# Design review: an antibody Fv against a bacterial S4 domain protein

The most distinctive residue of this site is an arginine on an exposed loop: long, positively charged, and flanked by small residues that offer little to grip. The target is an RNA-binding S4 domain-containing protein from Bacteria, and the binder is an antibody Fv with a heavy chain (HC) and a light chain (LC). Everything below, structures and binding outcomes alike, came from computation and not from the bench, so whether any design really binds is unknown.

Target: MTISIARPTTDADARRRSSGILKTFKLDQFLKYQGWVESGGEAKLRIRSGEVRVNGVVETRRGKRLNAGDVIEIGERRGVVGEG

Starting design: VH: EVQLQESGPSLVKPSQTLSLTCSVTGDSVDEGGWSWIRKFPGNKLEYMGYIFASGTIYYHPSLKSRISITRDTSKNQYYLQLNSVTTEDTATYYCASYVKFVWGAGTTVTVSS VL: DIVLTQSPATLSVTPGDSVSLSCRASQSVKKALHWYQQKSHESPRLLIKYISTLDSGIPSRFSGSGSGTDFTLSINSVETEDFGMYFCQQGYSRLSTFGGGTKLEIK

Here is the predicted structure of the unmutated complex.
Amino acid sequence: MTISIARPTTDADARRRSSGILKTFKLDQFLKYQGWVESGGEAKLRIRSGEVRVNGVVETRRGKRLNAGDVIEIGERRGVVGEG
Amino acid sequence: EVQLQESGPSLVKPSQTLSLTCSVTGDSVDEGGWSWIRKFPGNKLEYMGYIFASGTIYYHPSLKSRISITRDTSKNQYYLQLNSVTTEDTATYYCASYVKFVWGAGTTVTVSS
Amino acid sequence: DIVLTQSPATLSVTPGDSVSLSCRASQSVKKALHWYQQKSHESPRLLIKYISTLDSGIPSRFSGSGSGTDFTLSINSVETEDFGMYFCQQGYSRLSTFGGGTKLEIK
């Protein structure tokens, strides 16, 4: 199952992507966007506590930049960063 | 330079509660995750449970009815309580940092009448 | 539960020998496989995390490899300080588990 954060949904989004500028999400933004945490504060706390994995490795940096294909896990939830 | 040190009784009678303290230096229990692990006679290791700085707690299912892990951030300590112990709870008990993989020195607890 | 099976249970060697210790998981643990050394009267010491990442301060004669369910700890040219117990740990599932250990002893 693939979960995408940065998919173009409008002409403006498509133009940003086609211009060669891709917006990458930070780990805390991804968790919040997925609804897996209620706030940026909760995201920060759970990331720094060691609850979150990126590609199977515990990540404690809330600002970790994510790439398409990265596998994000928190508790029993798992998602793959999609092509935006 | 994270250091963890277990403290508590070395002898506990069956049916009593085992209470251990882990004192942490070089890191804060407000961050990361904090574990209790035990090593039985015969070198079998068992992960008992952990508490994350977020407050998330997980216990080994076989211990869930009698284990409690708590913390005191003002003392930079976290704790294990294991109720209703039997001789099968005789082990060396370790506290450990979940994210840094650092273990305490361990404390041997014997459960005996 | 994810069962980790270590083999051999005991490995008797002479200093200078190169050895490999096996850890097999009953199901995939992805990359979350770690190796510890425990010497007599000491606490476990992390050697390798996430299959192959050598922990700071660990000699380069230690290395890790494998994937999914089959993992190996290798020691190139065993030194006298290397004798002791070696454990693998999976940190993939919420219930972390350990292997039964391999004792590395002097022949």

Numbering is sequential along each chain, not an antibody scheme. The arginine is the target's R53. In the starting model, LC held it through the backbones of G91 and Y92 in CDR-L3. HC covered the neighboring stretch from L45 to E51, with F52 in CDR-H2 packed on S49, G50 and E51. This design was the first current lead.

## 1. HC positions 52 and 54, LC position 92

Under F to M at position 52 and S to T at position 54 of HC, with Y to V at position 92 of LC, the affinity of this binder was predicted to move downward, by a plain margin. The current lead stayed in place. In CDR-H2, M52 still packed on the target's S49 and E51 but lost G50. T54 kept the old contact with L45 and the hydrogen bond to E51, and added packing on R46 and E51. In CDR-L3, Y92's backbone hydrogen bond to R53 gave way to a marginal touch from V92. The losses at 52 and 92 may have outweighed the gains at 54.

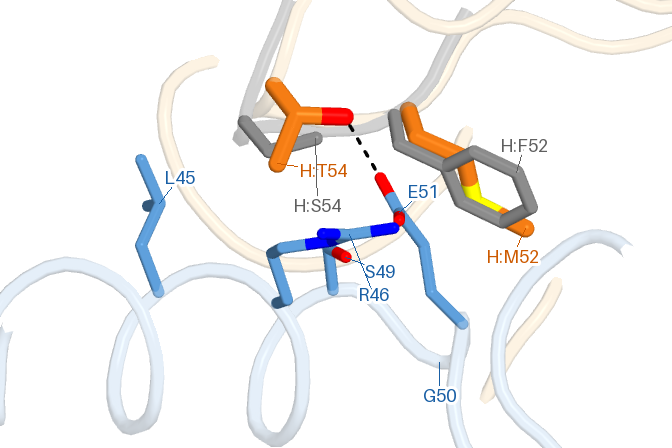
HC F52M and S54T near the target's L45, R46, S49, G50 and E51; old side chains are gray, new ones orange and target residues blue. Only one of the repeated predictions is pictured each time, with dashes for its possible hydrogen bonds; some don't hold up in repeat predictions, and the text doesn't count them.

## 2. HC positions 54 and 98, LC position 50

Following S to T at position 54 and Y to L at position 98 of HC, with Y to F at position 50 of LC, this binder was expected to bind the target far less tightly. The variant was dropped. Its modelled pose was too uncertain to show what the new residues did. Before, S54 had packed on the target's L45 and bonded to E51, while Y98 in CDR-H3 only grazed G50, R53 and V58. Y50 in CDR-L2 had packed on V57, and its side chain had bonded to the backbone of V58. F50 has no hydroxyl to repeat that bond, a possible part of the loss.

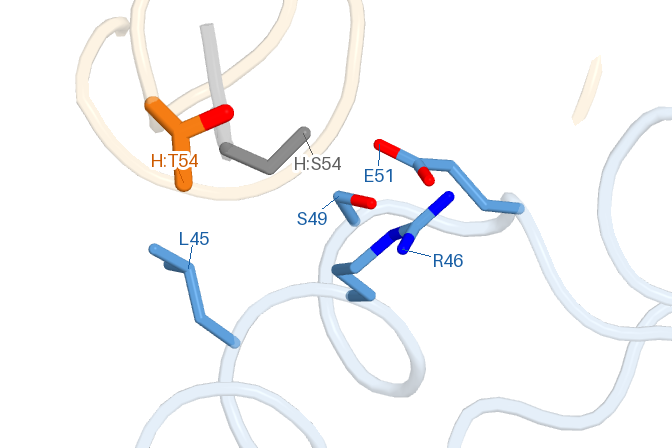
HC S54T, laid onto the earlier design's pose, with the target's L45, R46, S49 and E51.

## 3. HC positions 30, 32 and 52

D to E at position 30, G to T at position 32 and F to R at position 52, all in HC, probably impaired binding, and the predicted drop was large. The current lead was kept. No trustworthy arrangement emerged for the new side chains. In CDR-H1, D30 had only brushed the target's L45, and G32 had paired backbone to backbone with R48. F52 had packed on S49, G50 and E51. Trading its uncharged ring for a long, charged side chain plausibly cost that packing, though the three replacements were never separated.

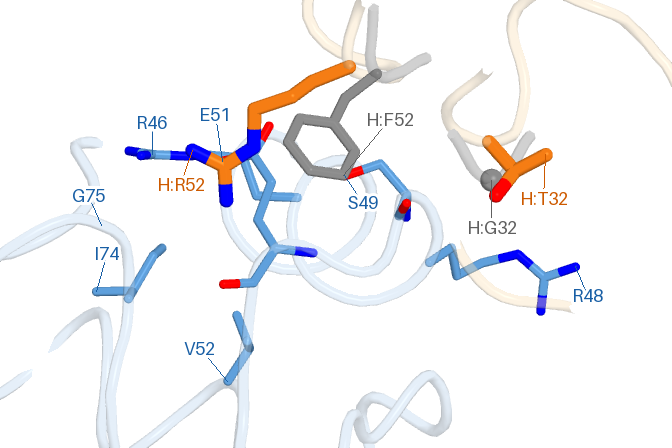
HC F52R and G32T, laid onto the earlier design's pose, with the target's R46, R48, S49, E51, V52, I74 and G75.

## 4. HC positions 31, 32 and 99

The short version for E to W at position 31, G to Y at position 32 and V to G at position 99 of HC: likely much worse binding. The variant was not carried forward. E31 in CDR-H1 had packed on the target's R48 and formed a salt bridge with it, G32 had shared a backbone pairing with the same residue, and V99 in CDR-H3 had packed on T60. The new model was too unsure to show any replacement contacts. W31 carries no negative charge to offer R48, which may have contributed.

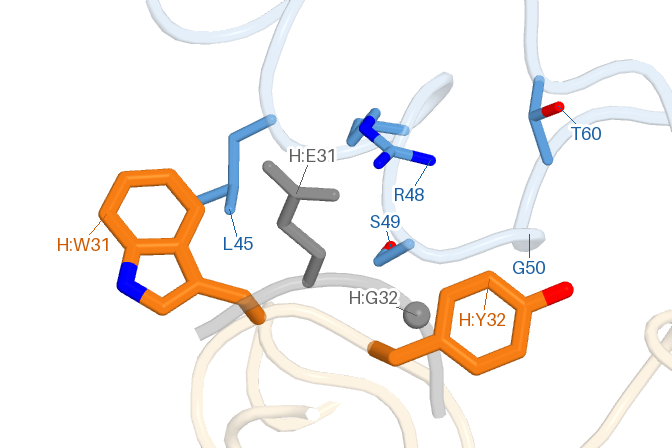
HC G32Y and E31W near the target's L45, R48, S49, G50 and T60.

## 5. HC positions 30, 32 and 54

Under D to L at position 30, G to S at position 32 and S to V at position 54 of HC, the affinity of this binder was predicted to move upward, by a plain margin. This variant became the current lead. L30 made no lasting contact, and S32 merely grazed the target's S49 where G32 had paired with R48. V54 gave up L45 and the hydrogen bond to E51, and packed on R46 instead. Nearby, E31 and A53 now packed on L45 and T56 packed on E51, while LC Y50 lost its bond to the backbone of V58. Less polar side chains at 30 and 54 may have suited the surface around L45, but the contacts do not show which replacement mattered.

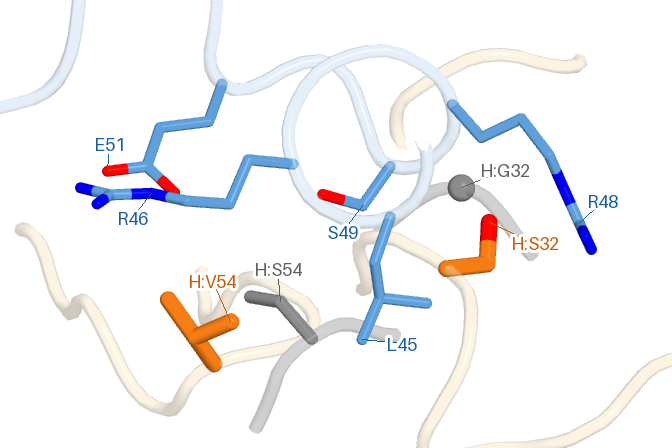
HC S54V and G32S near the target's L45, R46, R48, S49 and E51.

## 6. HC positions 54 and 98, LC position 91

Following V to S at position 54 and Y to K at position 98 of HC, with G to A at position 91 of LC, this binder was expected to bind the target far less tightly. The current lead held. S54 still packed on the target's R46 and regained a hydrogen bond to E51, and A91 kept G91's backbone bond to R53. The clear loss was at 98: Y98 had packed on G50 and V58 and bonded to R53, while K98 found no stable partner. T56 also lost its packing on E51, and LC R94 its bond to the backbone of G75. Placing positive K98 near positive R53 was probably unfavorable.

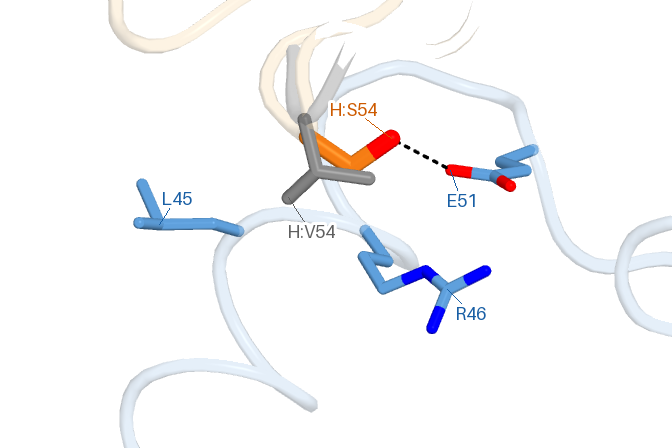
HC V54S near the target's L45, R46 and E51.

## 7. HC position 52, LC positions 92 and 94

F to L at position 52 of HC, with Y to R at position 92 and R to H at position 94 of LC, probably impaired binding, again by a large predicted margin. The variant was set aside. F52 had packed on the target's S49, G50 and E51. Y92 had packed on G56 and held R53 through its backbone, while R94 had bonded to the backbone of G75 and formed a salt bridge with E76. The fate of these contacts could not be read from so uncertain a model. Removing two aromatic rings at once may have weakened the packing.

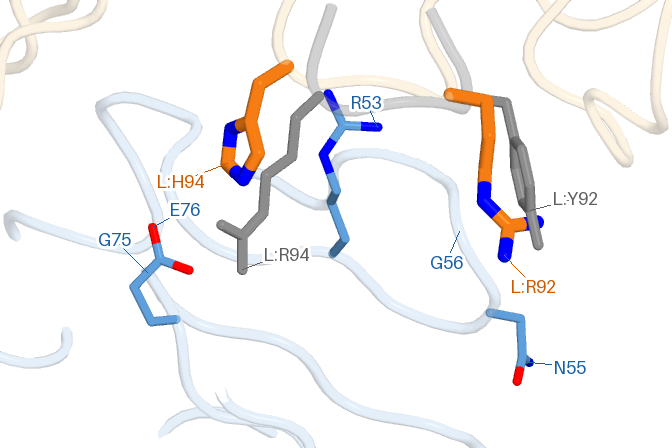
LC Y92R and R94H near the target's R53, N55, G56, G75 and E76.

## 8. HC position 98, LC positions 92 and 94

The short version for Y to K at position 98 of HC, with Y to S at position 92 and R to P at position 94 of LC: likely much worse binding. The current lead was unchanged. Y98 had packed on the target's G50 and V58 and bonded to R53, Y92 had packed on G56 and held R53 by its backbone, and R94 had engaged G75 and E76. The replacements had no dependable placement. Both tyrosines beside R53 were gone, and neither K nor S supplies an aromatic ring, a plausible cause.

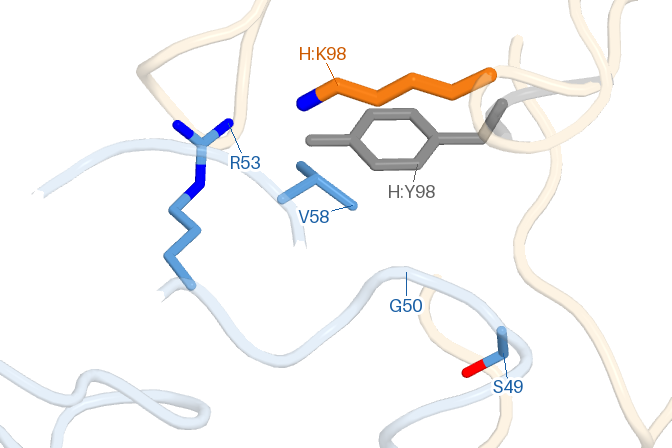
HC Y98K, laid onto the earlier design's pose, with the target's S49, G50, R53 and V58.

## 9. HC position 33, LC positions 50 and 91

Under G to K at position 33 of HC, with Y to F at position 50 and G to Q at position 91 of LC, the affinity of this binder was predicted to move sharply downward. The variant went no further. G33 in CDR-H1 had paired backbone to backbone with the target's S49, Y50 had packed on V57, and G91 had held R53 through its backbone. None of these could be traced reliably afterward. K33 put a long, charged side chain where there had been none, which may have crowded the contact with S49.

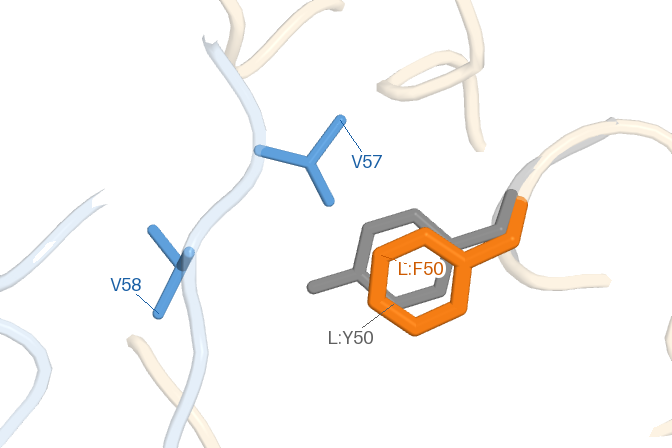
LC Y50F, laid onto the earlier design's pose, with the target's V57 and V58.

## 10. HC positions 52 and 54, LC position 92

Following F to Q at position 52 and V to F at position 54 of HC, with Y to E at position 92 of LC, this binder was expected to bind the target far less tightly. The current lead stayed. Each new residue nonetheless found partners. Q52 bonded to the backbone of the target's S49 and packed on S49 and E51, losing G50. F54 packed on E42, L45 and R46, and E92 formed a salt bridge with R53 in place of Y92's backbone bond and packing on G56. LC Y50 regained its bond to the V58 backbone. Against this, G33 lost its pairing with S49, T56 its packing on E51, and Y98 its bond to R53. The much larger F54 may have upset its neighbors' fit.

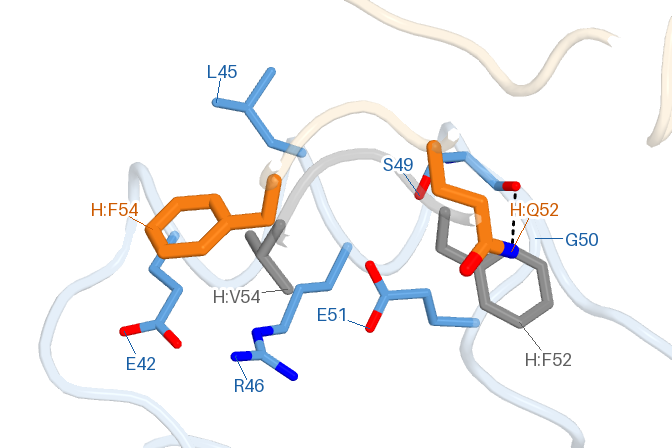
HC F52Q and V54F near the target's E42, L45, R46, S49, G50 and E51.

## 11. HC positions 33 and 52, LC position 93

G to R at position 33 and F to W at position 52 of HC, with S to L at position 93 of LC, probably impaired binding, with a large predicted loss. The variant was discarded. G33 had paired with the backbone of the target's S49, F52 had packed on S49, G50 and E51, and S93 in CDR-L3 had only skimmed R53. The prediction gave no clear view of their successors. R33 and W52 both added bulk close to S49, so crowding is a reasonable suspicion.

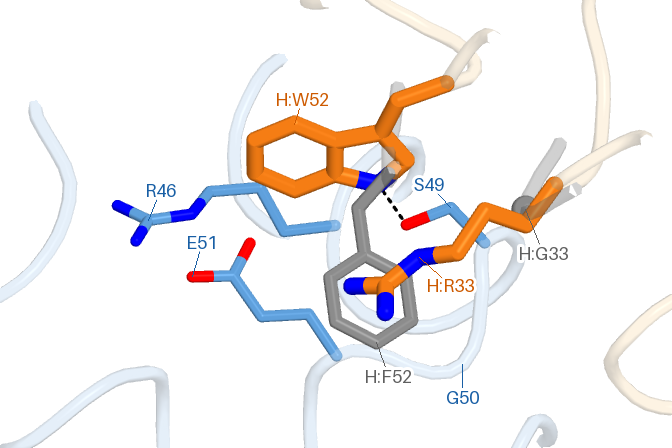
HC F52W and G33R near the target's R46, S49, G50 and E51.

## 12. HC positions 30 and 58, LC position 92

The short version for L to D at position 30 and Y to I at position 58 of HC, with Y to N at position 92 of LC: likely much worse binding. The current lead remained. L30 and Y58, in CDR-H1 and CDR-H2, had no stable contact with the target, so the contacts cannot explain any effect there. Y92 had packed on G56 and held R53 through its backbone. The new pose was too doubtful to interpret, but N92 lacks the ring that covered G56, which may have hurt.

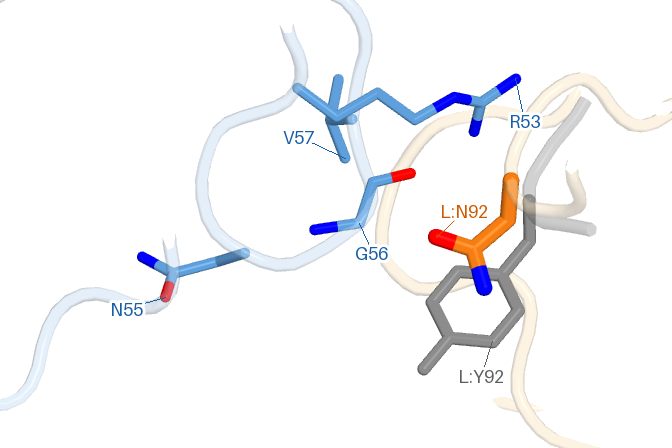
LC Y92N, laid onto the earlier design's pose, with the target's R53, N55, G56 and V57.

## 13. HC positions 32, 54 and 58

Under S to G at position 32, V to T at position 54 and Y to S at position 58 of HC, the affinity of this binder was predicted to move sharply downward. The variant was not adopted. Only V54 had made a firm contact, packing on the target's R46; S32 had grazed S49, and Y58 had touched nothing consistently. With no reliable new pose, the contacts do not account for so large a drop. The greater polarity of T54 may have played a part.

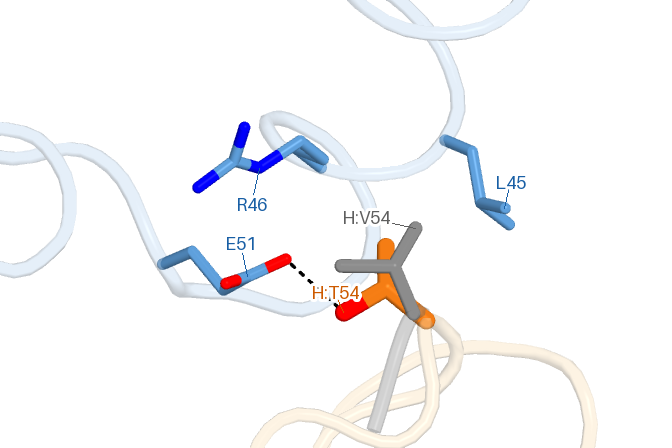
HC V54T near the target's L45, R46 and E51.

## 14. HC positions 52 and 98, LC position 91

Following F to H at position 52 and Y to T at position 98 of HC, with G to Q at position 91 of LC, this binder was expected to bind the target far less tightly. The current lead was retained. F52 had packed on the target's S49, G50 and E51, Y98 had packed on G50 and V58 and bonded to R53, and G91 had held R53 by its backbone. What replaced them could not be resolved. T98 is much smaller than tyrosine and probably could not cover the same surface.

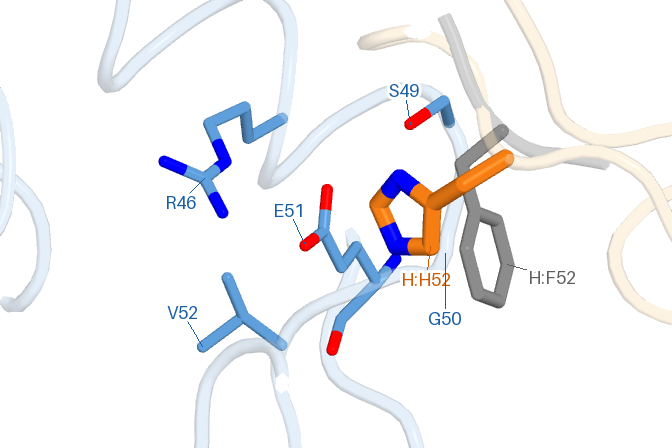
HC F52H, laid onto the earlier design's pose, with the target's R46, S49, G50, E51 and V52.

## 15. HC position 30, LC positions 93 and 94

L to F at position 30 of HC, with S to Q at position 93 and R to K at position 94 of LC, probably improved binding, by a plain predicted margin. This variant became the current lead. F30, like L30, made no lasting contact. Q93 gained a backbone hydrogen bond to the target's R53, which S93 had only skimmed. K94 lost R94's salt bridge with E76 and its bond to the G75 backbone, keeping just a light touch on R53, G75 and E76. LC A32, in CDR-L1, now packed on V57. The firmer hold on R53 may have outweighed the loss at E76.

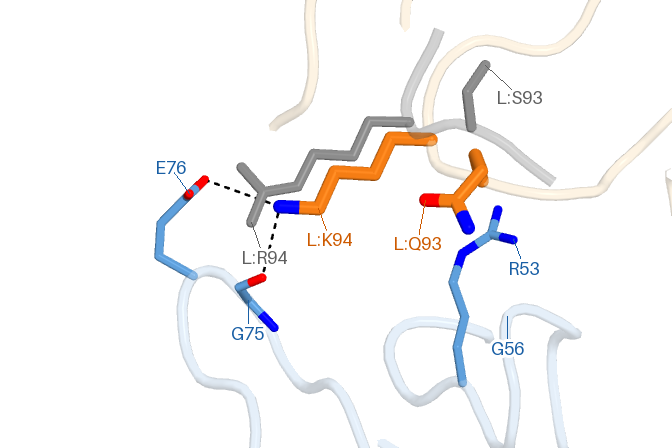
LC R94K and S93Q near the target's R53, G56, G75 and E76.

## 16. HC position 99, LC positions 91 and 92

The short version for V to I at position 99 of HC, with G to D at position 91 and Y to S at position 92 of LC: likely worse binding, by a plain margin. The current lead was kept. I99 still packed on the target's T60 but lost S49. D91 exchanged G91's backbone bond to R53 for a salt bridge, while S92 lost Y92's packing on G56 and V57. HC V54 gained L45, and LC Y50 regained its bond to the V58 backbone. However, HC Y98 lost V58, LC A32 lost V57, and Q93 lost its backbone bond to R53. The new charge pairing probably did not repay the lost packing.

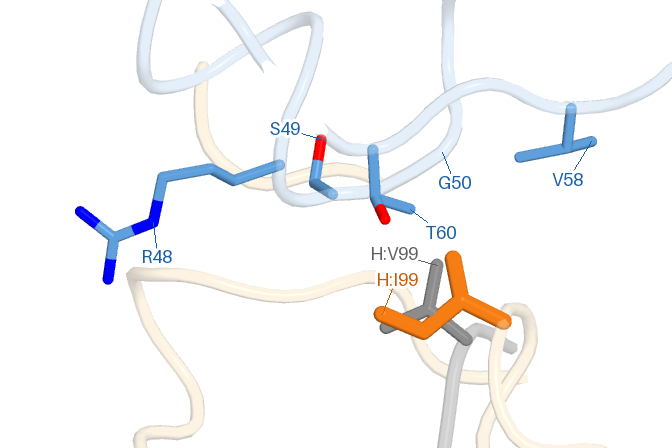
HC V99I near the target's R48, S49, G50, V58 and T60.

## The best design

The overall best was the variant with F30 in HC and Q93 and K94 in LC, which also carried S32 and V54 in HC from the earlier improvement. It was predicted to bind far better than the starting design, and its modelled interface is moderately confident.

Final design: VH: EVQLQESGPSLVKPSQTLSLTCSVTGDSVFESGWSWIRKFPGNKLEYMGYIFAVGTIYYHPSLKSRISITRDTSKNQYYLQLNSVTTEDTATYYCASYVKFVWGAGTTVTVSS VL: DIVLTQSPATLSVTPGDSVSLSCRASQSVKKALHWYQQKSHESPRLLIKYISTLDSGIPSRFSGSGSGTDFTLSINSVETEDFGMYFCQQGYQKLSTFGGGTKLEIK

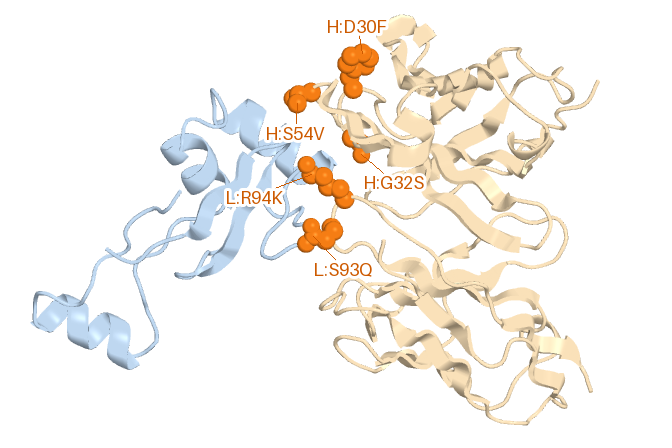
The whole final complex, with the target pale blue, the binder pale orange and the side chains that differ from the start shown as orange spheres.

## What this target wants from a binder

The predictions favor holding R53 from both chains: the backbones of LC G91 and Q93 on one side, the side chain of HC Y98 on the other. Acidic residues at LC 91 and 92 did form salt bridges with R53, but only in variants predicted to be worse. Aromatic residues look best at HC 98 and LC 92, where every replacement tried accompanied a loss.

Over S49, G50 and E51, the predictions favor F at HC 52; neither smaller, polar, charged nor larger substitutes held up. HC 33 seems best left as G beside S49, since both long, positively charged replacements came with large losses. Next to R46, a small nonpolar V at HC 54 fared better than S, T or the bulkier F. V also looks right at HC 99, near S49 and T60.

HC 30 favored nonpolar L and then F over acidic residues, although no contact explains why. At LC 94, K did well despite losing the salt bridge with E76, so that bridge does not appear essential. LC Y50 is worth keeping against V57.

These lessons carry a shared doubt: replacements were always tested together, so no single position's effect was isolated. The safest reading is to keep the aromatic and glycine positions, avoid added charge or bulk there, and test the remaining changes one at a time.